# Design review: an antibody Fv against an IS110-family transposase

An arginine on a helix of the target, a bacterial transposase IS116/IS110/IS902 C-terminal domain-containing protein, meets the starting antibody through a salt bridge, a hydrogen bond and nonpolar packing. All structures and binding outcomes described here are computed, not measured.

Target sequence: MFHRLAKNSIARTSKALSLELSQVIEQIRFFKRQIAFLDRQIAAMVAEINTPLLTIPGIGFRTAAVILAEIGDIRRFKKPDQLQAFAGLDPSTYQSGKFNAANTPMVKHGSTYLRWSLMQAARLCSIHCRDFRNYMEHKIAQGKHYFVALGHLSKKLIRVIFHMLYTNEVFVSMAA

Starting Fv: VH: QVQLQQSGAELVRPGTSVKISCKASGYNFNVLVMGWVKQRPGHGLEWIGDIITRDGSTNYNEKFKGKATLTADTSSSTAYMQLSSLTSEDSAVYFCATLRRKAWYWGQGTTLTVSS VL: DIQMTQSSSSFSVSLGDRTTITCKASEDVSKRLAWFQQKPGNAPRLLISGAKKLETGVPSRFSGSGSGKDYTLSITSLQTEDVATYYCQQENMAPVTFGGGTKLEIK

Folding the sequences together gives this model.
Amino acid sequence: MFHRLAKNSIARTSKALSLELSQVIEQIRFFKRQIAFLDRQIAAMVAEINTPLLTIPGIGFRTAAVILAEIGDIRRFKKPDQLQAFAGLDPSTYQSGKFNAANTPMVKHGSTYLRWSLMQAARLCSIHCRDFRNYMEHKIAQGKHYFVALGHLSKKLIRVIFHMLYTNEVFVSMAA
Amino acid sequence: QVQLQQSGAELVRPGTSVKISCKASGYNFNVLVMGWVKQRPGHGLEWIGDIITRDGSTNYNEKFKGKATLTADTSSSTAYMQLSSLTSEDSAVYFCATLRRKAWYWGQGTTLTVSS
Amino acid sequence: DIQMTQSSSSFSVSLGDRTTITCKASEDVSKRLAWFQQKPGNAPRLLISGAKKLETGVPSRFSGSGSGKDYTLSITSLQTEDVATYYCQQENMAPVTFGGGTKLEIK
């Protein structure tokens, strides 16, 4: 009797957990579908802009959209150093942000999004672009930690982006 | 303006596969979002899925997962929809459509008849 | 899924008259709604996007209105070439869904 009652209790608990897991999985699938749907809308909007950013291997429609939205008019920056500082990639910005809390009152919202997008772009560019991959491999071979090397690549990337947006020129690979 | 030209009508046997093409012109194919829609008498219009032509990423209606496979060939400016394991329920007119200015613009349609 | 309901499956309307076609969404679609015209044997033709934006080349006798869940397509001064089936479509949430269609005939 006691063994039968314990088995029945365990079986009911396992069924309830299985149902809850199935419901959570369906919520995840729903949100993934909505994200994919929004990505289609972003792709259509970015395509109408005809930005040179899409010529960088590793930069897709979503990343390009965020970079363009956060930068706005590129001519508000007189030189690449100003854009780099705006993105929070300056070493002094790193030191002043050493608390590294996204919610600090001194961190501008726009520079937080741009910085994140550039770090993700740098990671993907290091996979898909020979020039940026070689740069990352060189930094890692010098003994730099991956995230430090990625920070250096992000600074290089934002300077390339400044030039391309300022001159409206496509990306040119050194791989000839 | 974008022009979408679909392949011609198909008559096929049950259990086979078919591949319907949609050639785009008058716009840069590499930046299109190409969708596909099924129309049957009495069943209205059903969205099948879409593809971003630049990278081949797809988004399917759950109803059509396993039935439809979407691909794109940038060299020929052509999107494709393959329908597998065909049954009489797959007999319909199929449209490709592209997203521009927050709305879909349609091709002329391809009639598929699945008959023994 | 967002259900799109067109309550009338068909209308008979006199030439030159005004008519309206209604479309109700099961959820708020935030004006992300389009209207299409389809004649037998032809592809759907975009008439209205964003609930009210008239597509280039569409006669000004067509207009769209509505918000939230409730949307209308209006045709003033009906012409013979307006005989068709009219569909609404929402693009607010995946999957994209369509109304059942409203067939417009002239009497």
């Amino acid at each position: 009797m006691f063994h039968r009652l314990a088995k029945n209790s365990i079986a009911r608990t396992s069924k309830a957990l299985s149902l809850e897991l199935s419901q959570v999985i369906e919520q995840i699938r729903f949100f993934k579908r909505q994200i994919a749907f929004l990505d289609r809308q972003i792709a259509a909007m970015v395509a109408e802009i005809n930005t040179p950013l899409l010529t960088i291997p590793g930069i897709g429609f979503r990343t390009a959209a965020v970079i363009l939205a956060e930068i706005g008019d590129i001519r508000r920056f007189k030189k690449p150093d100003q854009l780099q500082a705006f993105a929070g990639l300056d070493p002094s910005t790193y030191q002043s942000g050493k608390f590294n809390a996204a919610n600090t009152p001194m961190v501008k919202h726009g520079s937080t999004y741009l910085r994140w997008s550039l770090m993700q772009a740098a990671r993907l560019c290091s996979i898909h672009c020979r020039d940026f991959r070689n740069y990352m491999e060189h930094k890692i071979a010098q003994g730099k930690h991956y995230f430090v090397a990625l920070g250096h690549l992000s600074k290089k990337l934002i300077r390339v982006i400044f030039h391309m947006l300022y001159t409206n020129e496509v990306f040119v690979s050194m791989a000839a | 303006q974008v022009q979408l030209q679909q392949s011609g009508a198909e008559l096929v046997r049950p259990g086979t596969s078919v591949k319907i093409s949609c050639k785009a012109s008058g716009y840069n194919f590499n930046v299109l979002v190409m969708g596909w829609v099924k129309q049957r008498p009495g069943h209205g219009l059903e969205w099948i899925g879409d593809i971003i032509t630049r990278d081949g990423s797809t988004n399917y209606n759950e109803k059509f997962k396993g039935k439809a496979t979407l691909t794109a060939d940038t060299s020929s400016s052509t999107a494709y929809m393959q329908l597998s394991s065909l049954t009489s329920e797959d007999s319909a007119v199929y449209f490709c459509a592209t997203l521009r200015r927050k709305a879909w613009y349609w091709g002329q349609g391809t009639t598929l008849t699945v008959s023994s | 899924d967002i259900q799109m309901t067109q309550s009338s499956s068909s209308f008979s309307v006199s030439l030159g008259d005004r008519t309206t076609i209604t479309c109700k969404a099961s959820e708020d679609v935030s004006k992300r709604l389009a209207w299409f015209q389809q004649k037998p044997g032809n592809a759907p033709r975009l008439l209205i996007s964003g609930a009210k934006k008239l597509e280039t080349g569409v006669p000004s006798r067509f207009s769209g209105s509505g918000s939230g869940k409730d949307y209308t397509l209006s045709i003033t001064s009906l012409q013979t070439e307006d005989v068709a089936t009219y569909y609404c479509q929402q693009e607010n949430m995946a999957p994209v869904t369509f109304g059942g269609g409203t067939k417009l005939e002239i009497k």

Binder residues are marked HC (heavy chain) or LC (light chain), and unmarked residues belong to the target. Numbering runs sequentially along each chain and follows no antibody scheme.

That arginine, R40, initially pairs with HC D50, hydrogen-bonds to the HC S57 backbone and lies against HC V33 and HC I52. CDR-L3 covers F30, R33 and F37, while CDR-H2 reaches L54 and F61.

## Round 1: LC E91D

LC E91, in CDR-L3, only grazes F37 and Q41. Shortening it to aspartate is expected to strengthen the complex relative to the start, and the mutation is kept.

LC D91 rests against F37, while Q41 gains packing from HC L99 and a hydrogen bond from LC R32. The shorter acid may let these neighbors settle onto the helix.

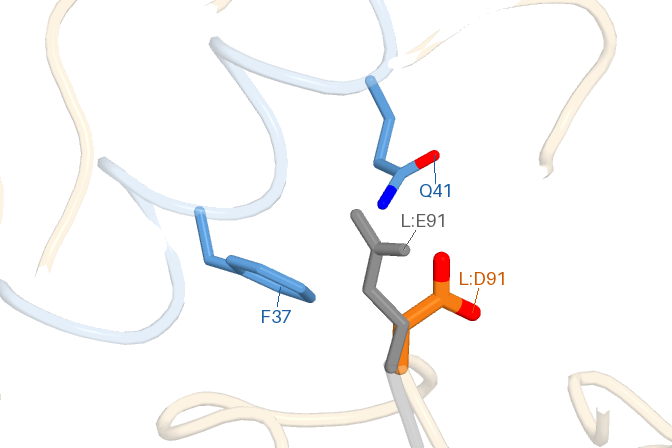
LC E91D beside F37 and Q41, with the old side chain gray, the new one orange and target residues blue. Dashes in these pictures mark polar contacts in a single prediction; the discussion ignores those that don't recur across predictions.

## Round 2: HC N30F/R54H

HC N30, in CDR-H1, has no lasting contact. HC R54, in CDR-H2, hydrogen-bonds to the L54 and I59 backbones and lies against L54 and F61. With both mutations, the binder is predicted to hold the target about as firmly as the best design so far, and the pair is set aside.

HC F30 reaches L54, and HC H54 touches L54 and G60 without the arginine's hydrogen bonds. Gains and losses may cancel.

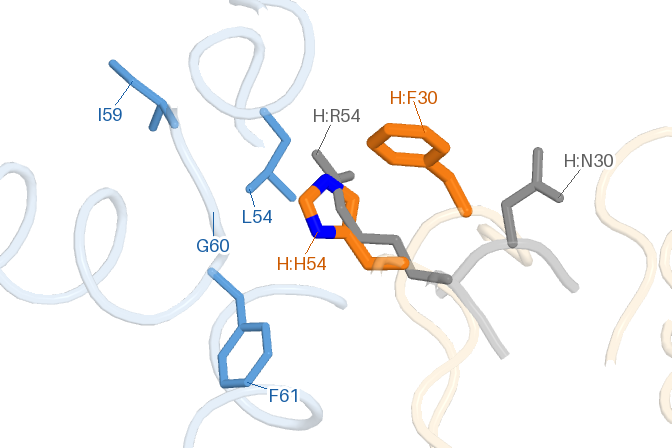
HC N30F/R54H with L54, I59, G60 and F61.

## Round 3: HC V33K

HC V33, in CDR-H1, sits against R40. If lysine is introduced, the predicted verdict for binding is severe impairment, so valine stays.

The variant cannot be placed reliably on the target, leaving its contacts unknown. A long, positive side chain beside R40 plausibly brings both crowding and repulsion.

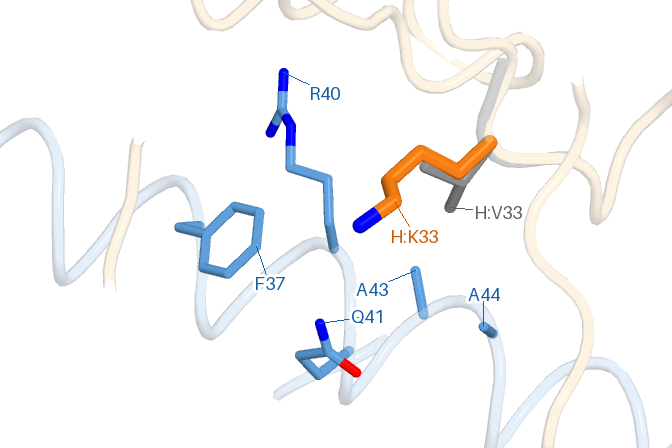
HC V33K laid onto the earlier design's pose, with F37, R40, Q41, A43 and A44.

## Round 4: HC F29P/R54H

HC F29, in CDR-H1, makes no consistent contact, while HC R54 engages L54, I59 and F61. Following these mutations, the modelled complex is more stable, and both carry forward.

HC P29 meets A47, HC H54 retains packing with L54, and HC Y27 now hydrogen-bonds to the A47 and E48 backbones. Proline may reshape CDR-H1 favorably, although neither mutation is tested alone.

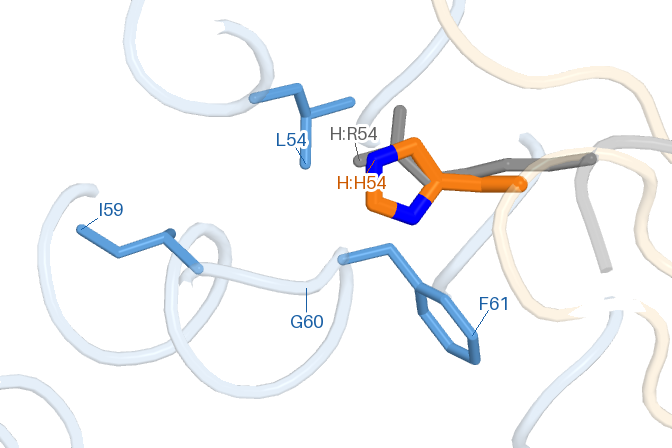
HC R54H with L54, I59, G60 and F61.

## Round 5: HC I51V and LC D91S

In the best design so far, HC I51 of CDR-H2 brushes R40, and LC D91 only skims F37 and Q41. For predicted binding the pair is likely a wash, and it is not adopted.

HC V51 has no stable contact and LC S91 grazes F37. Both positions appear peripheral in this pose, which may explain their tolerance.

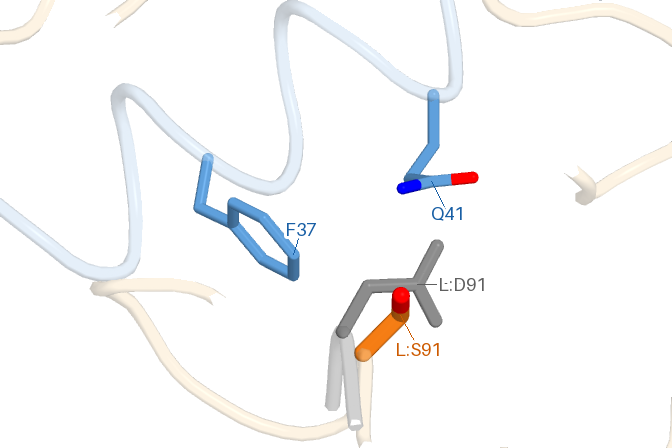
LC D91S near F37 and Q41.

## Round 6: HC H54V and LC D91K

HC H54 leans on L54, and LC D91 lies at the edge of F37 and Q41. Incorporating valine and lysine is predicted to reduce affinity, so neither is kept.

HC V54 loses hold of the target, LC K91 remains marginal, and HC Y27 gives up contacts with A47 and E48. Either valine's shorter reach or the charge reversal near the R40 helix could be responsible.

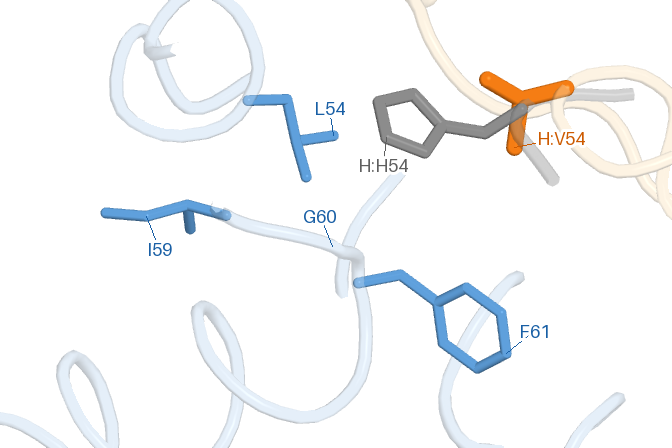
HC H54V with L54, I59, G60 and F61.

## Round 7: HC N30D/R101S

HC N30 now hydrogen-bonds to the T51 backbone and touches L54, while HC R101, in CDR-H3, just reaches E48. The pair is expected to weaken the complex and is dropped.

HC D30 only skims L54 and T55. HC S101 gains hydrogen bonds to E48, but HC Y27 loses its own. Aspartate lacks asparagine's side-chain hydrogen-bond donor, so it may suit this stretch of target backbone poorly, though serine could share the blame.

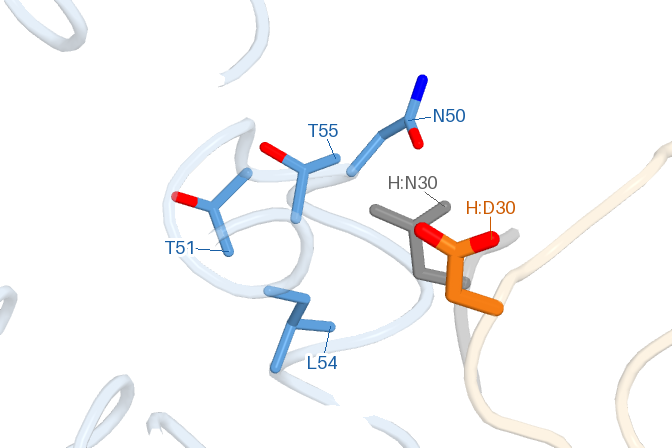
HC N30D beside N50, T51, L54 and T55.

## Round 8: HC I52Q/K102L

HC I52, in CDR-H2, nestles among D39, R40, A43 and F61, while HC K102, in CDR-H3, grazes Q41. With both mutations, the binder is predicted to hold the target far less firmly, and they are discarded.

HC Q52 keeps only R40, HC L102 finds M45, and HC Y27 loses contacts with A47 and E48. Replacing a branched hydrophobe with a polar amide probably loosens central packing, but that effect is not isolated.

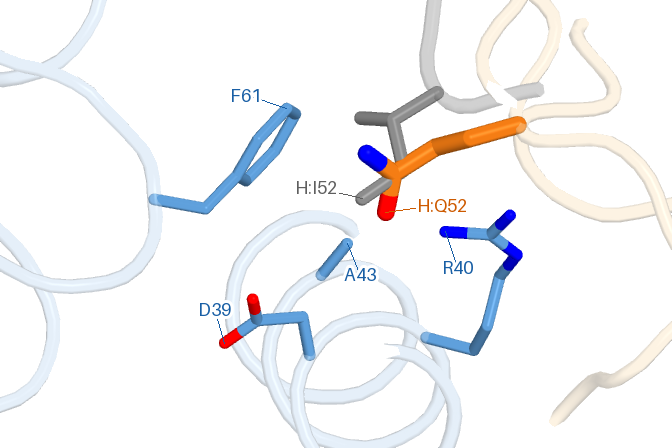
HC I52Q among D39, R40, A43 and F61.

## Round 9: HC N30F/M34F

HC N30 contacts L54 and the T51 backbone, whereas HC M34, also in CDR-H1, has no regular target partner. If both become phenylalanine, the computed verdict for binding is improvement, and both are retained.

HC F30 spreads across N50, T51, P52, L54, T55 and V170, and its backbone hydrogen-bonds to N50. HC F34 stays off the target but could act indirectly. The ring at HC 30 reached only L54 in round 2, so its broader fit may depend on the altered loop around it.

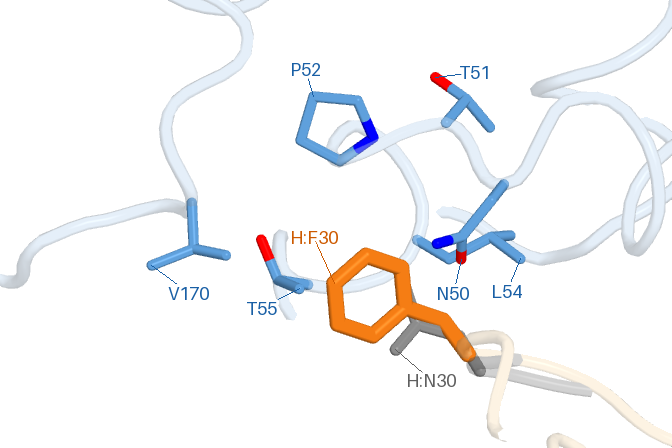
HC N30F with N50, T51, P52, L54, T55 and V170.

## Round 10: LC M93S/P95Y

In CDR-L3, LC M93 lies against the target's F30 and R33, and LC P95 makes no sustained contact. Following these mutations, the complex is predicted to be more stable, and they join the best design so far.

The LC S93 backbone hydrogen-bonds to R40, which LC Y95 lightly touches. Farther away, HC D55 gains a salt bridge with R62 and HC N59 meets A36. Replacing methionine and proline together may let the loop turn toward R40 and reseat the Fv.

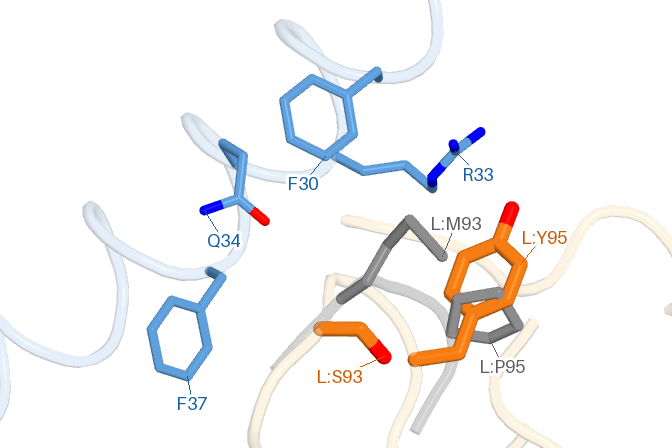
LC M93S/P95Y with the target's F30, R33, Q34 and F37.

## Round 11: HC D55V

HC D55, in CDR-H2, touches F61 and pairs with R62. Valine is likely a setback for predicted binding and is not taken up.

HC V55 still meets F61 but cannot form the salt bridge, and HC Y27 also loses contacts. This single mutation suggests that the charge contributes something packing alone does not replace.

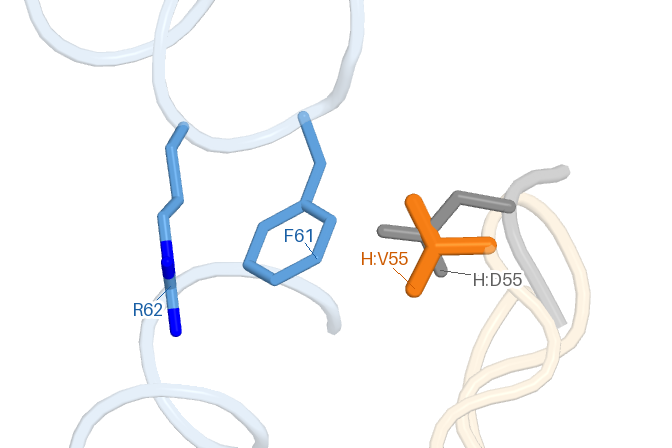
HC D55V beside F61 and R62.

## Round 12: HC D55L and LC V96D

HC D55 engages F61 and R62, while LC V96, in CDR-L3, brushes R40. Incorporating leucine and aspartate is expected to reduce affinity, so both are left behind.

LC D96 forms a salt bridge with R40, but HC L55 touches only G60. Another acid at the already paired R40 apparently fails to offset losing R62, consistent with round 11, and may carry its own cost.

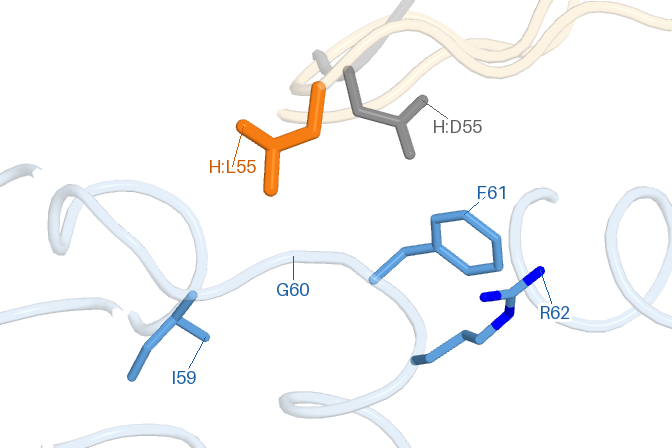
HC D55L with I59, G60, F61 and R62.

## Round 13: HC V31L and LC R32N

HC V31, in CDR-H1, fits against V46, A47 and L54. LC R32, in CDR-L1, lies on F37 and hydrogen-bonds to Q41. Together the mutations are expected to weaken the complex, and neither carries forward.

HC L31 trades V46 for A43, LC N32 disengages, and HC Y27 loses contacts with A47 and E48. The larger leucine may displace CDR-H1, although the lost LC contacts could also matter.

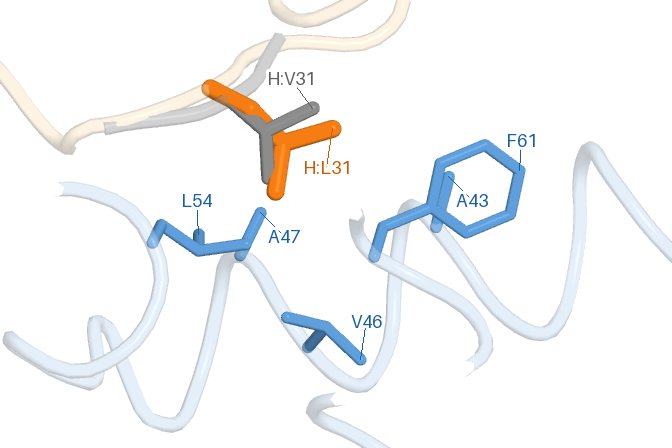
HC V31L among A43, V46, A47, L54 and F61.

## Round 14: HC Y27L and LC R32K

HC Y27, in CDR-H1, covers A47 and E48 and hydrogen-bonds to the latter's backbone and side chain. LC R32 contacts F37 and Q41. With both mutations, the modelled binder holds the target less firmly, so the pair is rejected.

HC L27 makes no lasting contact, LC K32 merely grazes F37, and HC P29 comes away from A47 and N50. Tyrosine's ring and hydroxyl may anchor the loop in a way leucine cannot, though the two mutations are not separated.

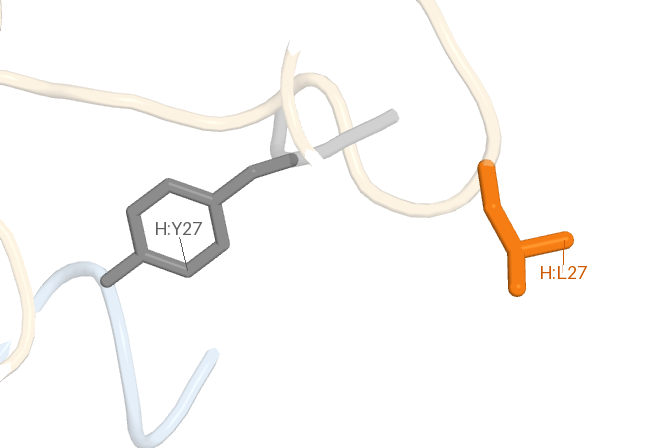
HC Y27L, with the old binder laid onto the new pose and no target residue close enough to draw.

## Round 15: HC F30R

HC F30 covers N50, T51, P52, L54, T55 and V170. If arginine is introduced, the predicted verdict for binding is essentially no change, and phenylalanine stays.

HC R30 keeps the backbone hydrogen bond to N50 and the packing with L54 and T55, and adds hydrogen bonds to the N50 and T51 backbones. These polar contacts seem to compensate for the lost ring.

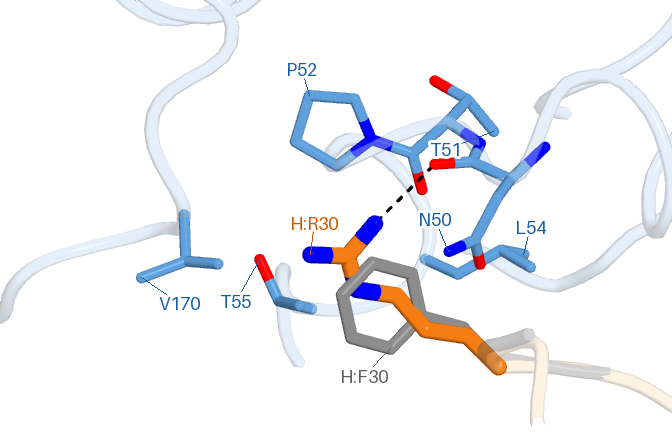
HC F30R with N50, T51, P52, L54, T55 and V170.

## Round 16: LC R32G/A94L

LC R32 contacts F37 and Q41. LC A94, in CDR-L3, touches R33 and hydrogen-bonds through its backbone to R40. The pair is likely a wash for computed affinity and is not kept.

LC G32 loses the target, while LC L94 preserves alanine's contacts and adds A36 and F37. The extra packing may balance the losses, which include the salt bridge between HC D55 and R62.

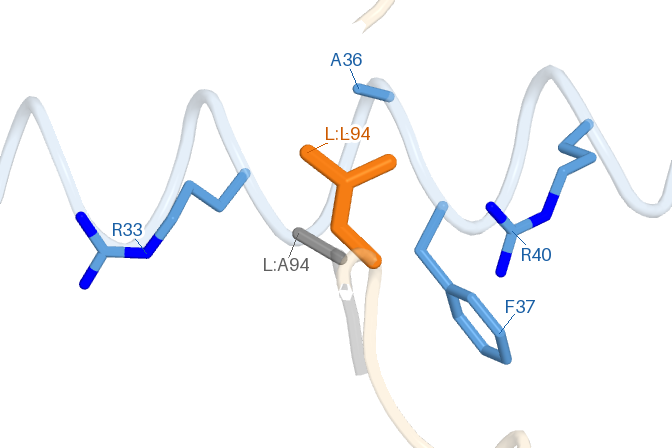
LC A94L with R33, A36, F37 and R40.

## HC F29P/N30F/M34F/R54H and LC E91D/M93S/P95Y

The best design overall combines the mutations of rounds 1, 4, 9 and 10. It is predicted to bind far better than the start, and its interface is modelled with confidence.

Final Fv: VH: QVQLQQSGAELVRPGTSVKISCKASGYNPFVLVFGWVKQRPGHGLEWIGDIITHDGSTNYNEKFKGKATLTADTSSSTAYMQLSSLTSEDSAVYFCATLRRKAWYWGQGTTLTVSS VL: DIQMTQSSSSFSVSLGDRTTITCKASEDVSKRLAWFQQKPGNAPRLLISGAKKLETGVPSRFSGSGSGKDYTLSITSLQTEDVATYYCQQDNSAYVTFGGGTKLEIK

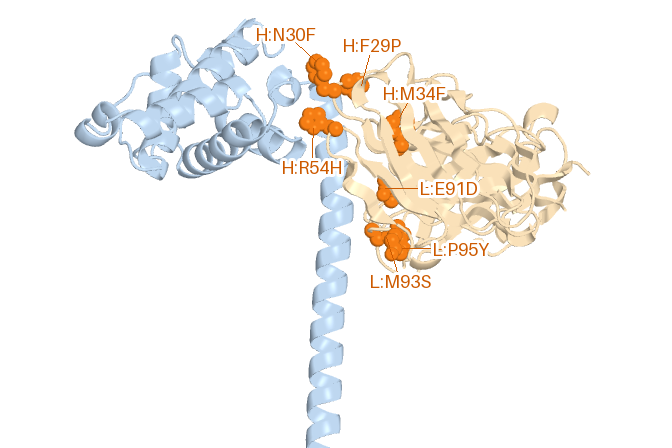
The whole final complex, with the target pale blue, the binder pale orange and side chains that differ from the start as orange spheres.

## What this target wants from a binder

The predictions favor surrounding R40 with acids and nonpolar side chains. HC D50 and LC D91 supply salt bridges, the LC S93 and LC A94 backbones add hydrogen bonds, and HC V33, HC I52, HC L99 and HC W104 provide packing. Lysine at HC 33 is the clearest thing to avoid. Glutamine at HC 52 is also suspect, though tested only in a pair.

Where that helix ends, the models favor a CDR-H1 with tyrosine at HC 27, proline at HC 29 and a compact valine at HC 31, while HC R100 and HC R101 pair with E48. Many setbacks disturb HC Y27, although so does one neutral round. HC 30 accepts phenylalanine for broad packing or arginine for hydrogen bonds to the target backbone, whereas aspartate appears only in a losing pair.

Around L54, F61 and R62, the predictions favor histidine at HC 54 and an acid over a hydrophobe at HC 55. Near F37 and Q41, arginine is the safer choice at LC 32, though its loss is tolerated when leucine at LC 94 covers F37. Most of these preferences come from paired mutations, so they are best applied in the combinations modelled here.